Researcher: The target is a DUF1292 domain-containing protein from Bacillales.

Target sequence: MTSYSREDLSWTSDLKEAFDGDVELQDEQGHAIRMELEAEFKVGEQRYAVLRRPGAAAGEHELYHVSSSTDGEISITTIEDDDEWEDISELYDECTLPEEL

Starting antibody Fv: VH: EVQLQESGPSLVKPSQTLSLTCSVTGDSVTQHVWSWIRKFPGNKLEYMGYIYSSNILYYHPSLKSRISITRDTSKNQYYLQLNSVTTEDTATYYCARHPLDYWGQGTSVTVSS VL: DIVLTQSPATLSVTPGDSVSLSCRASQSVNNFLHWYQQKSHESPRLLIKYANQLNSGIPSRFSGSGSGTDFTLSINSVETEDFGMYFCQQSKSVTHTFGGGTKLEIK

Computed backbone of the complex, before any changes:
Amino acid sequence: MTSYSREDLSWTSDLKEAFDGDVELQDEQGHAIRMELEAEFKVGEQRYAVLRRPGAAAGEHELYHVSSSTDGEISITTIEDDDEWEDISELYDECTLPEEL
Amino acid sequence: EVQLQESGPSLVKPSQTLSLTCSVTGDSVTQHVWSWIRKFPGNKLEYMGYIYSSNILYYHPSLKSRISITRDTSKNQYYLQLNSVTTEDTATYYCARHPLDYWGQGTSVTVSS
Amino acid sequence: DIVLTQSPATLSVTPGDSVSLSCRASQSVNNFLHWYQQKSHESPRLLIKYANQLNSGIPSRFSGSGSGTDFTLSINSVETEDFGMYFCQQSKSVTHTFGGGTKLEIK
């Protein structure tokens, strides 16, 4: 159960402004993985991206960290903390569920 | 004001590596998607690929075995390397910023013995 | 790959005519379709982005319409500086593609 509320999530557009929706990521083996950008947001200082594989079923999406290096390079990386993944994923679902109101 | 300029050789021999530089002023190579495009004789345009970050980059499938796009943030430059060129790689090469709103002036490259 | 088919290949007109150039995609590109002009010895110039957004500095006689698979670039009252090549380009797929172009020439 997260201590976050809907007010903690702020929608962002850094990746949307850089790309038109599709991105290609390289996995740890160097294989290219095509993904669609579904959403991006921040919670506190941490930025996140929600990506989905082309043709994925509704609700099949993946959550990632978005970070900047000291040189200003933006990267999309795996969230290694499972508790963080679950808490932020639940917050995102809460903020994006239609007809739950 | 954003400006891009290509530089590199105008003549390359078959089987060699074509190396081009795009120098960017008025913007940072870390902030946008930076592309390489080429125009063949006969006015055919081909999107070769882009770089955004170390793990977010793209190469056209027909080129992926021999293309590399890299950057040097300290010089505010990005680069094209195309290995094992043939006469079919003869083209004008452009660097450009997504959504292709700024282009370099282009550099003509001929691959010939 | 998404194929973009432009028609006609050549369009011969007199200055003052209004014209429409077609771009058809082999599958939906939503609104991720852009139009460029390229004159002899120049780099391509972005005219219209995202199907219908006029790029900064482009004359208002240019306009774009369409979505999905069928797109149109319109030039209202062609001027002498408008002659040249016109290309469409899609960015929906990471494998960006260009159309084959339409040559706009003086009749």

Modeller: Every structure and outcome here is a model's prediction, untested by experiment.

Researcher: Numbering each chain sequentially, what is your verdict on VH Y50Q, VH H98V and VL S93L together? Y50 packs against target F19, H98 hydrogen-bonds to target D20, and S93 grazes target D22 and R34.

Modeller: Unfavourable; predicted binding goes down. The mutant has no reliable pose, and the blame can't be divided among the changes.

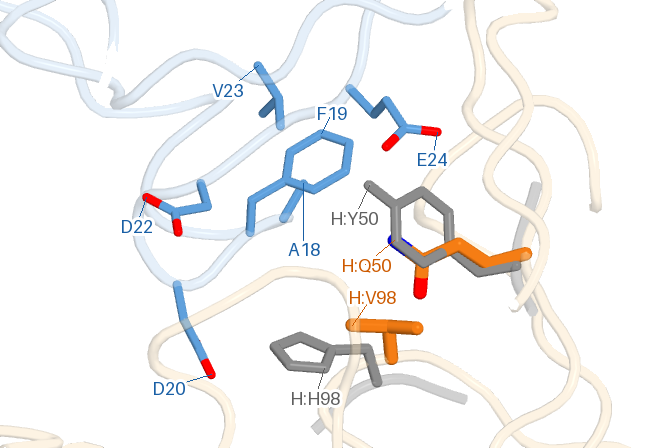
VH H98V and Y50Q overlaid on the earlier pose near target F19 and D20, with old side chains gray, new ones orange and target residues blue. Throughout, dashed lines are the polar contacts of just the one model drawn; the text follows the consensus of the predictions, so the two can differ.

Researcher: Would you expect VH S53V to loosen the hold? The serine lies against target E73 and hydrogen-bonds to the target's I74 backbone.

Modeller: Yes, the modelled hold loosens, and the pose becomes uncertain. Valine has no hydroxyl, and its branch may crowd the backbone.

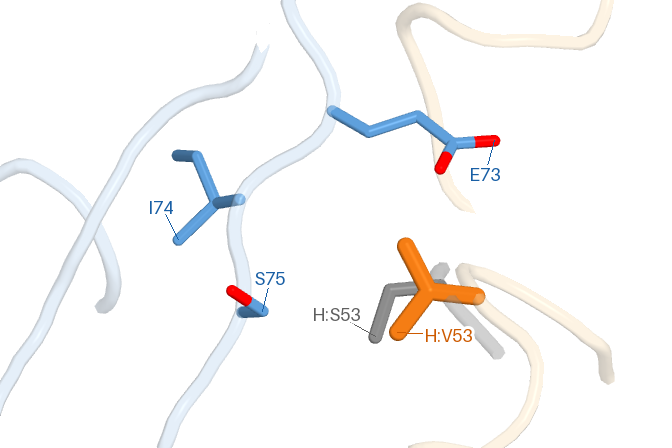
VH S53V beside target E73, I74 and S75.

Researcher: Tell me what VH Y52A with Y58N does to affinity. Y52 covers target L15, A18, F19 and I74, while Y58 rests on target E24.

Modeller: It lowers predicted affinity sharply, leaving no dependable pose. Removing both rings probably costs much buried surface, though neither change is isolated.

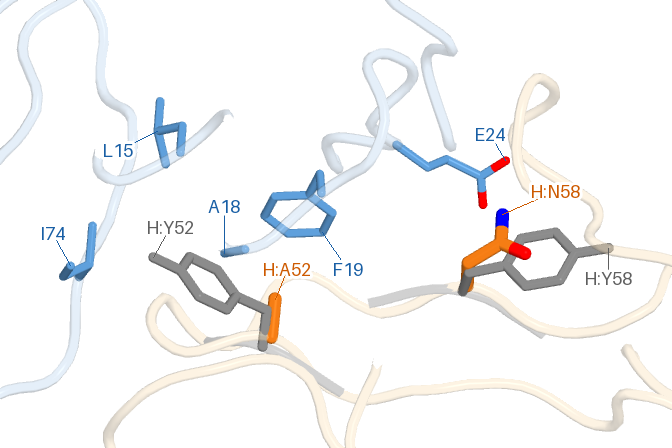
VH Y52A and Y58N overlaid on the earlier pose near target L15, A18, F19, E24 and I74.

Researcher: True or false: VH I56A would boost affinity. The isoleucine sits against target F19, L25 and I76.

Modeller: False; computed affinity falls steeply, and the binding mode is unclear. Alanine is probably too short to fill that hydrophobic patch.

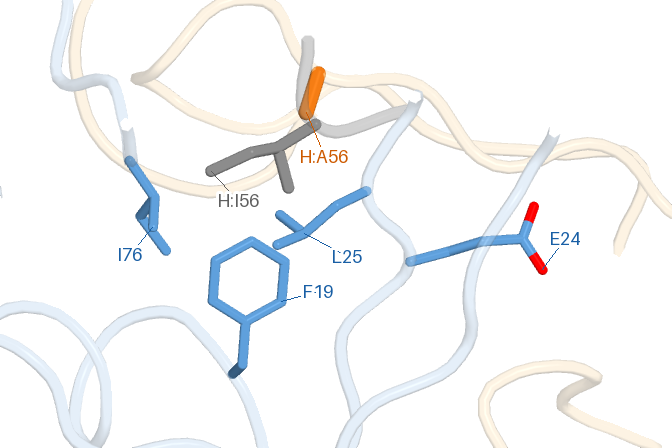
VH I56A overlaid on the earlier pose near target F19, L25 and I76.

Researcher: Do VH Y52S and VL T95W make the binder stick better? Y52 covers the patch around target F19, and T95 hydrogen-bonds to target R34.

Modeller: No, predicted binding is far worse, with no trustworthy placement. Losing the tyrosine ring is again a suspect, but the bulky tryptophan could also interfere.

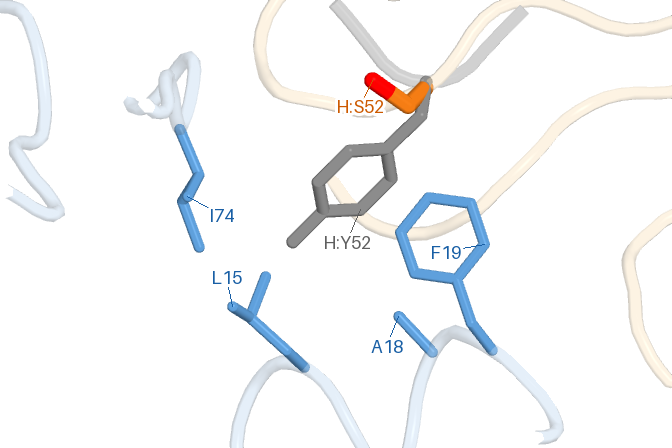
VH Y52S overlaid on the earlier pose near target L15, A18, F19 and I74.

Researcher: What verdict would you give VH I56Q, at the same contact with target F19, L25 and I76?

Modeller: Very unfavourable; modelled binding drops a long way and no clear pose emerges. Glutamine has length, but its polar amide probably suits these oily neighbours poorly.

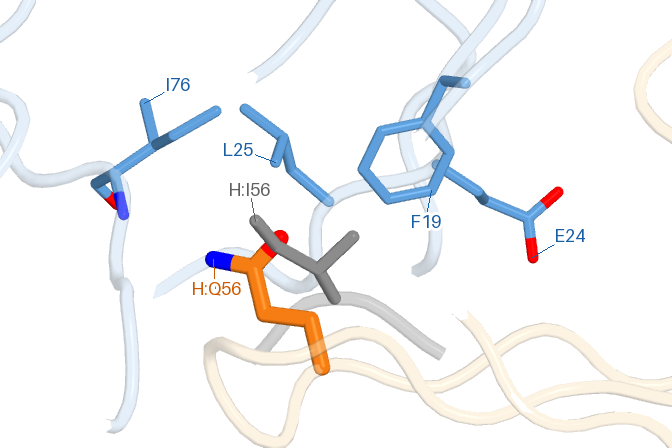
VH I56Q overlaid on the earlier pose near target F19, L25 and I76.

Researcher: Would VH N55L, VH L57R and VL Y50Q loosen the hold? N55 hydrogen-bonds to the target backbone at Q26 and I76, L57 brushes target E24 and Q26, and VL Y50 hydrogen-bonds to target D20.

Modeller: No, the predicted hold is about the same, so we keep the starting design. L55 retains only the backbone bond to Q26, R57 skims E24, and Q50 hardly reaches D20. New hydrogen bonds from VH Q31 and Y52 to the target's D71 and I74 backbones may offset the losses.

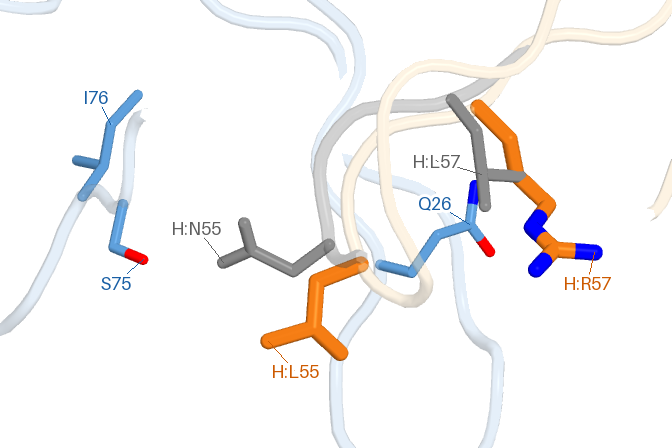
VH N55L and L57R near target Q26, S75 and I76.

Researcher: What does VH S53H do to affinity, replacing the serine that meets target E73 and I74?

Modeller: It lowers predicted affinity greatly, and the pose is unresolved. Taken with valine, this suggests little room for anything larger than serine.

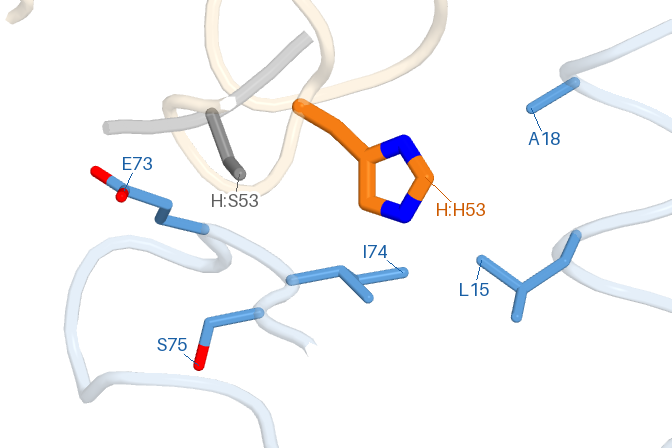
VH S53H overlaid on the earlier pose near target E73, I74 and S75.

Researcher: True or false: VH D101E with VL F32Y would boost affinity. D101 has no stable target contact, and F32 lies against target D20.

Modeller: False; computed affinity stays about level, and neither change is kept. E101 remains uninvolved, while Y32 adds a hydrogen bond to the D20 backbone. That bond may merely replace one to water.

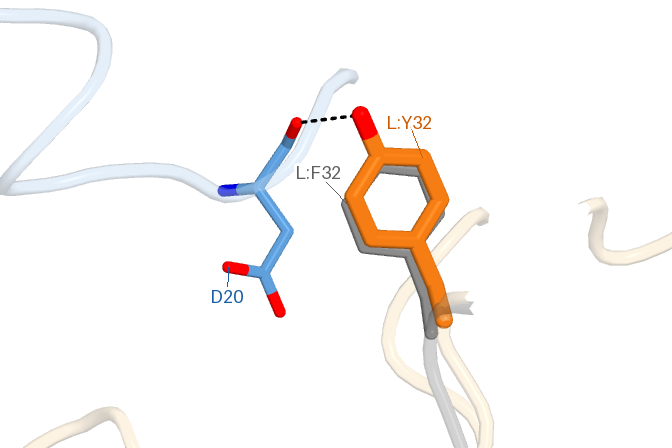
VL F32Y beside target D20.

Researcher: Do VH Y50H and VL V94W improve binding? Y50 touches target F19, and V94 nestles against target D22, V23 and R34.

Modeller: No, they make predicted binding much worse, without a credible pose. Tryptophan may overfill the valine's space, or histidine may cover F19 poorly.

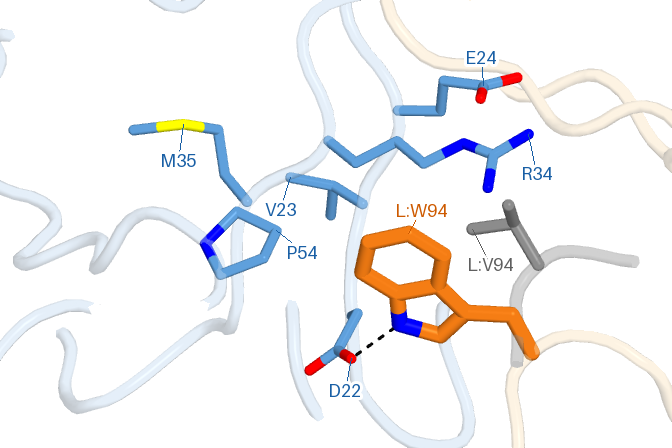
VL V94W near target D22, V23, E24 and R34.

Researcher: Your verdict on VH Y52L, VH S54D and VL V94R? Y52 covers the target's F19 patch, S54 hydrogen-bonds to target E73, and V94 meets target D22, V23 and R34.

Modeller: Unfavourable; modelled binding goes down and the placement is doubtful. Aspartate near E73 and arginine near R34 could each bring repulsion, and the Y52 ring is gone too.

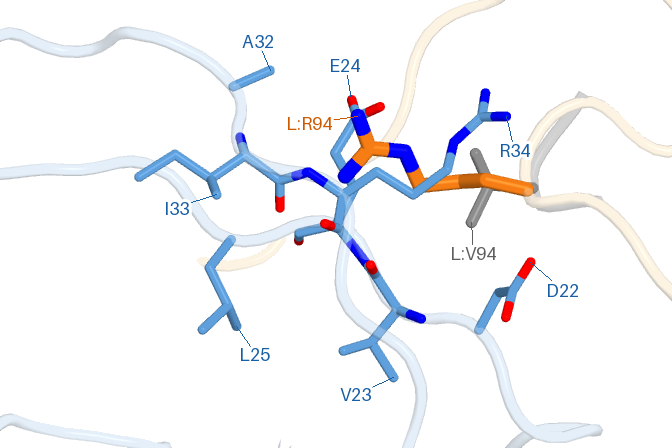
VL V94R overlaid on the earlier pose near target D22, V23, E24 and R34.

Researcher: Would you expect VH H98S to loosen the hold? The histidine packs against target D20 and hydrogen-bonds to it.

Modeller: No, the predicted hold is essentially unchanged, and we keep histidine. Serine makes no lasting target contact, so that bond seems dispensable, perhaps because VL Y50 and S91 also engage D20.

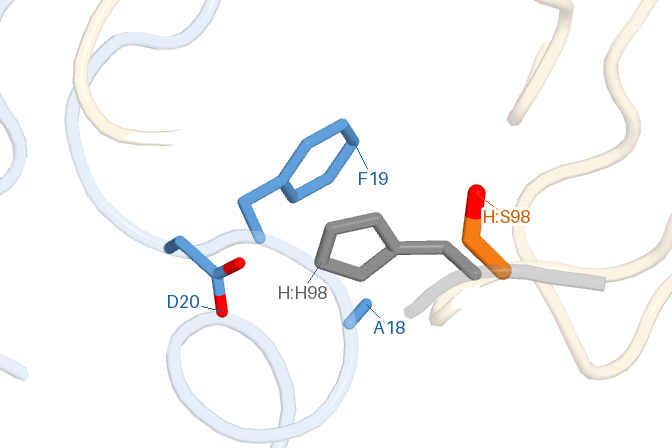
VH H98S near target A18, F19 and D20.

Researcher: Tell me what VH I56L does to affinity, where isoleucine contacts target F19, L25 and I76.

Modeller: It raises predicted affinity, making this the best design so far. Leucine packs against target V23, L25 and I76, and VH L57 gains a backbone hydrogen bond to target Q26, although VL T95 loses its bond to target R34. The same hydrophobic bulk, branched farther out, probably lets the loop settle better.

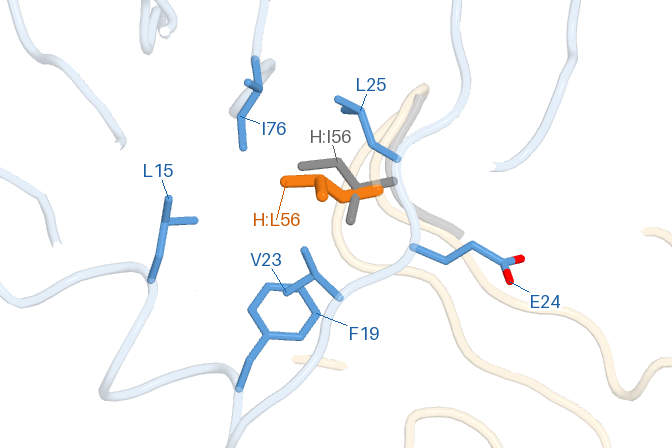
VH I56L among target F19, V23, L25 and I76.

Researcher: True or false: adding VH V33L, L57F and Y58H would boost affinity. V33 touches target A18 and F19, L57 packs and backbone-bonds with target Q26, and Y58 rests on target E24.

Modeller: True, computed affinity goes up, and all three carry forward. L33 keeps both partners, F57 packs against Q26, and H58 adds a hydrogen bond to E24 while still lying against it. That bond may help, since the backbone bonds to Q26 disappear, but no change can take the credit alone.

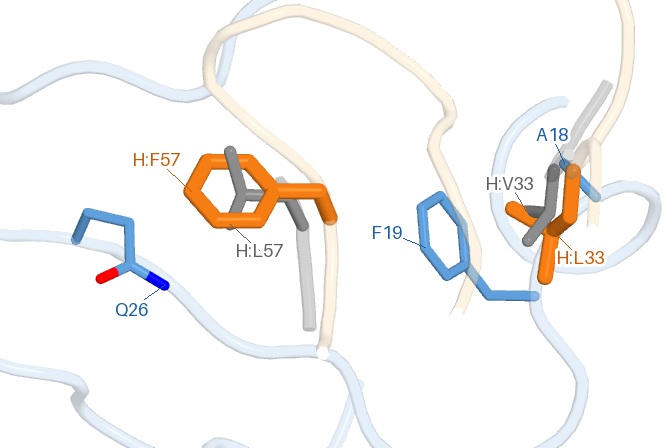
VH V33L and L57F near target A18, F19 and Q26.

Researcher: Do VH S54G and VL N30D make that design stick better? S54 hydrogen-bonds to target E73 through side chain and backbone, while N30 has no regular target contact.

Modeller: Yes, predicted binding improves, and this becomes the best design so far. Neither new residue holds a target contact, so direct contacts don't explain it. Glycine may let the loop shift: VH Q31 now engages target D71 and G72, and VH Y52 reaches E73, while VH S53 loses its bond to target I74.

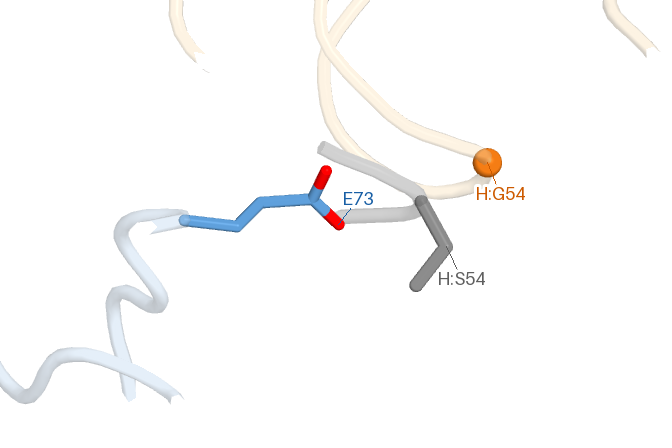
VH S54G beside target E73.

Researcher: What verdict would you give VH H58N? The histidine both hydrogen-bonds to target E24 and packs against it.

Modeller: Unfavourable; modelled binding goes down, so histidine stays. Asparagine keeps the hydrogen bond but loses the packing, suggesting that the ring's surface matters.

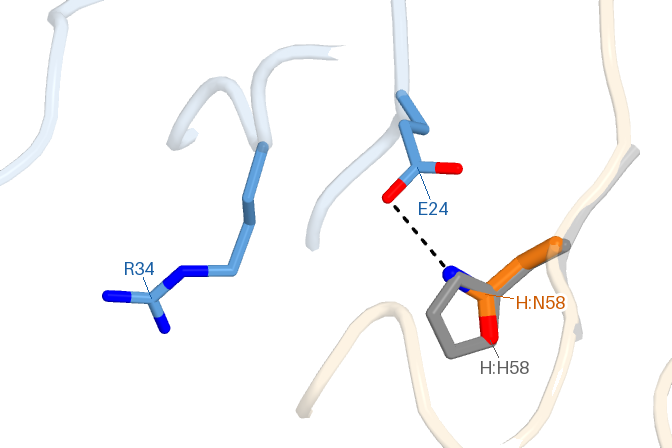
VH H58N near target E24 and R34.

Researcher: Would VL V94R alone loosen the hold? The valine now fits against target D22, V23, E24 and R34.

Modeller: Yes, the predicted hold loosens greatly, and we keep valine. Arginine forms a salt bridge with E24 and touches target A32, but gives up D22, V23 and R34. VH Y50 also loses target F19, and VH L56 loses target I76. The long side chain probably displaces packing worth more than the salt bridge.

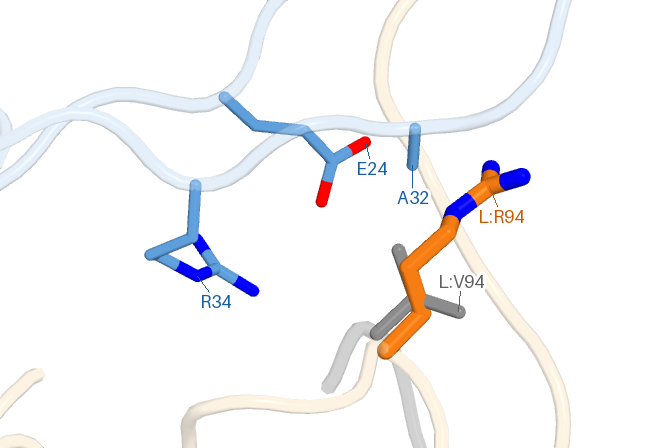
VL V94R near target E24, A32 and R34, with the old binder overlaid on the new pose.

Researcher: What does VH L56V do to affinity? In the best design so far, the leucine contacts target F19 and I76.

Modeller: It lowers predicted affinity. Valine still touches F19 but not I76, and VH Y50 loses F19. Like alanine, it seems too short for this patch.

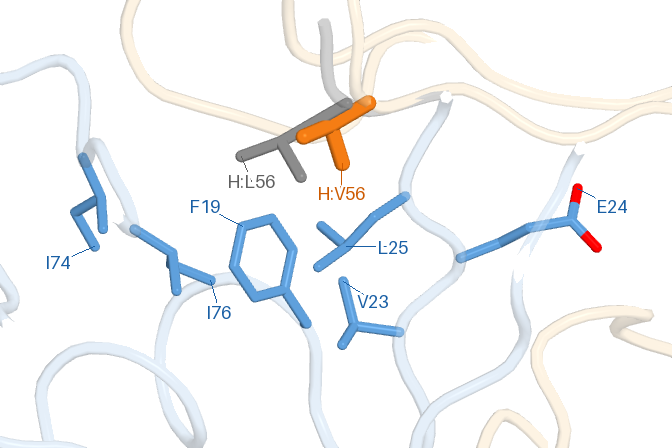
VH L56V near target F19, L25 and I76.

Researcher: Which design is best overall?

Modeller: The one with VH V33L, S54G, I56L, L57F and Y58H plus VL N30D. Its predicted binding is far better than the start's, with a confidently modelled interface.

Final sequence: VH: EVQLQESGPSLVKPSQTLSLTCSVTGDSVTQHLWSWIRKFPGNKLEYMGYIYSGNLFHYHPSLKSRISITRDTSKNQYYLQLNSVTTEDTATYYCARHPLDYWGQGTSVTVSS VL: DIVLTQSPATLSVTPGDSVSLSCRASQSVDNFLHWYQQKSHESPRLLIKYANQLNSGIPSRFSGSGSGTDFTLSINSVETEDFGMYFCQQSKSVTHTFGGGTKLEIK

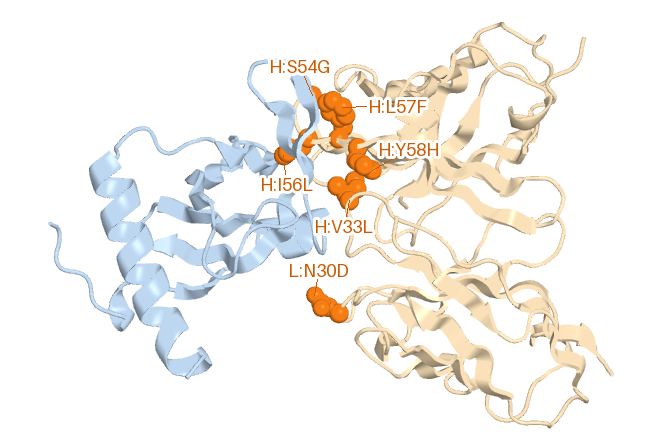
The whole final complex, with the target pale blue, the binder pale orange and side chains that differ from the start as orange spheres.

Researcher: What does this target want from a binder?

Modeller: The predictions favour hydrophobic cover for target F19, I74 and I76. VH 56 is the clearest case: leucine does best, and shorter or polar side chains do worse. VH L33, Y50 and Y52 complete the cover. Both tyrosines look worth keeping, though they are only ever replaced alongside other changes.

Around that core, the predictions favour a small serine at VH 53, a ring that can hydrogen-bond to target E24 at VH 58, and a compact valine at VL 94. Glycine at VH 54 and phenylalanine at VH 57 fit, without separate evidence for either. The target's acidic residues find polar partners: VL Y50, VL S91 and the replaceable VH H98 for D20, VL K92 for D22, and VH R71 for E73.

The predictions argue against bulk at VH 53 or VL 94, and against giving up close packing for a hydrogen bond or salt bridge.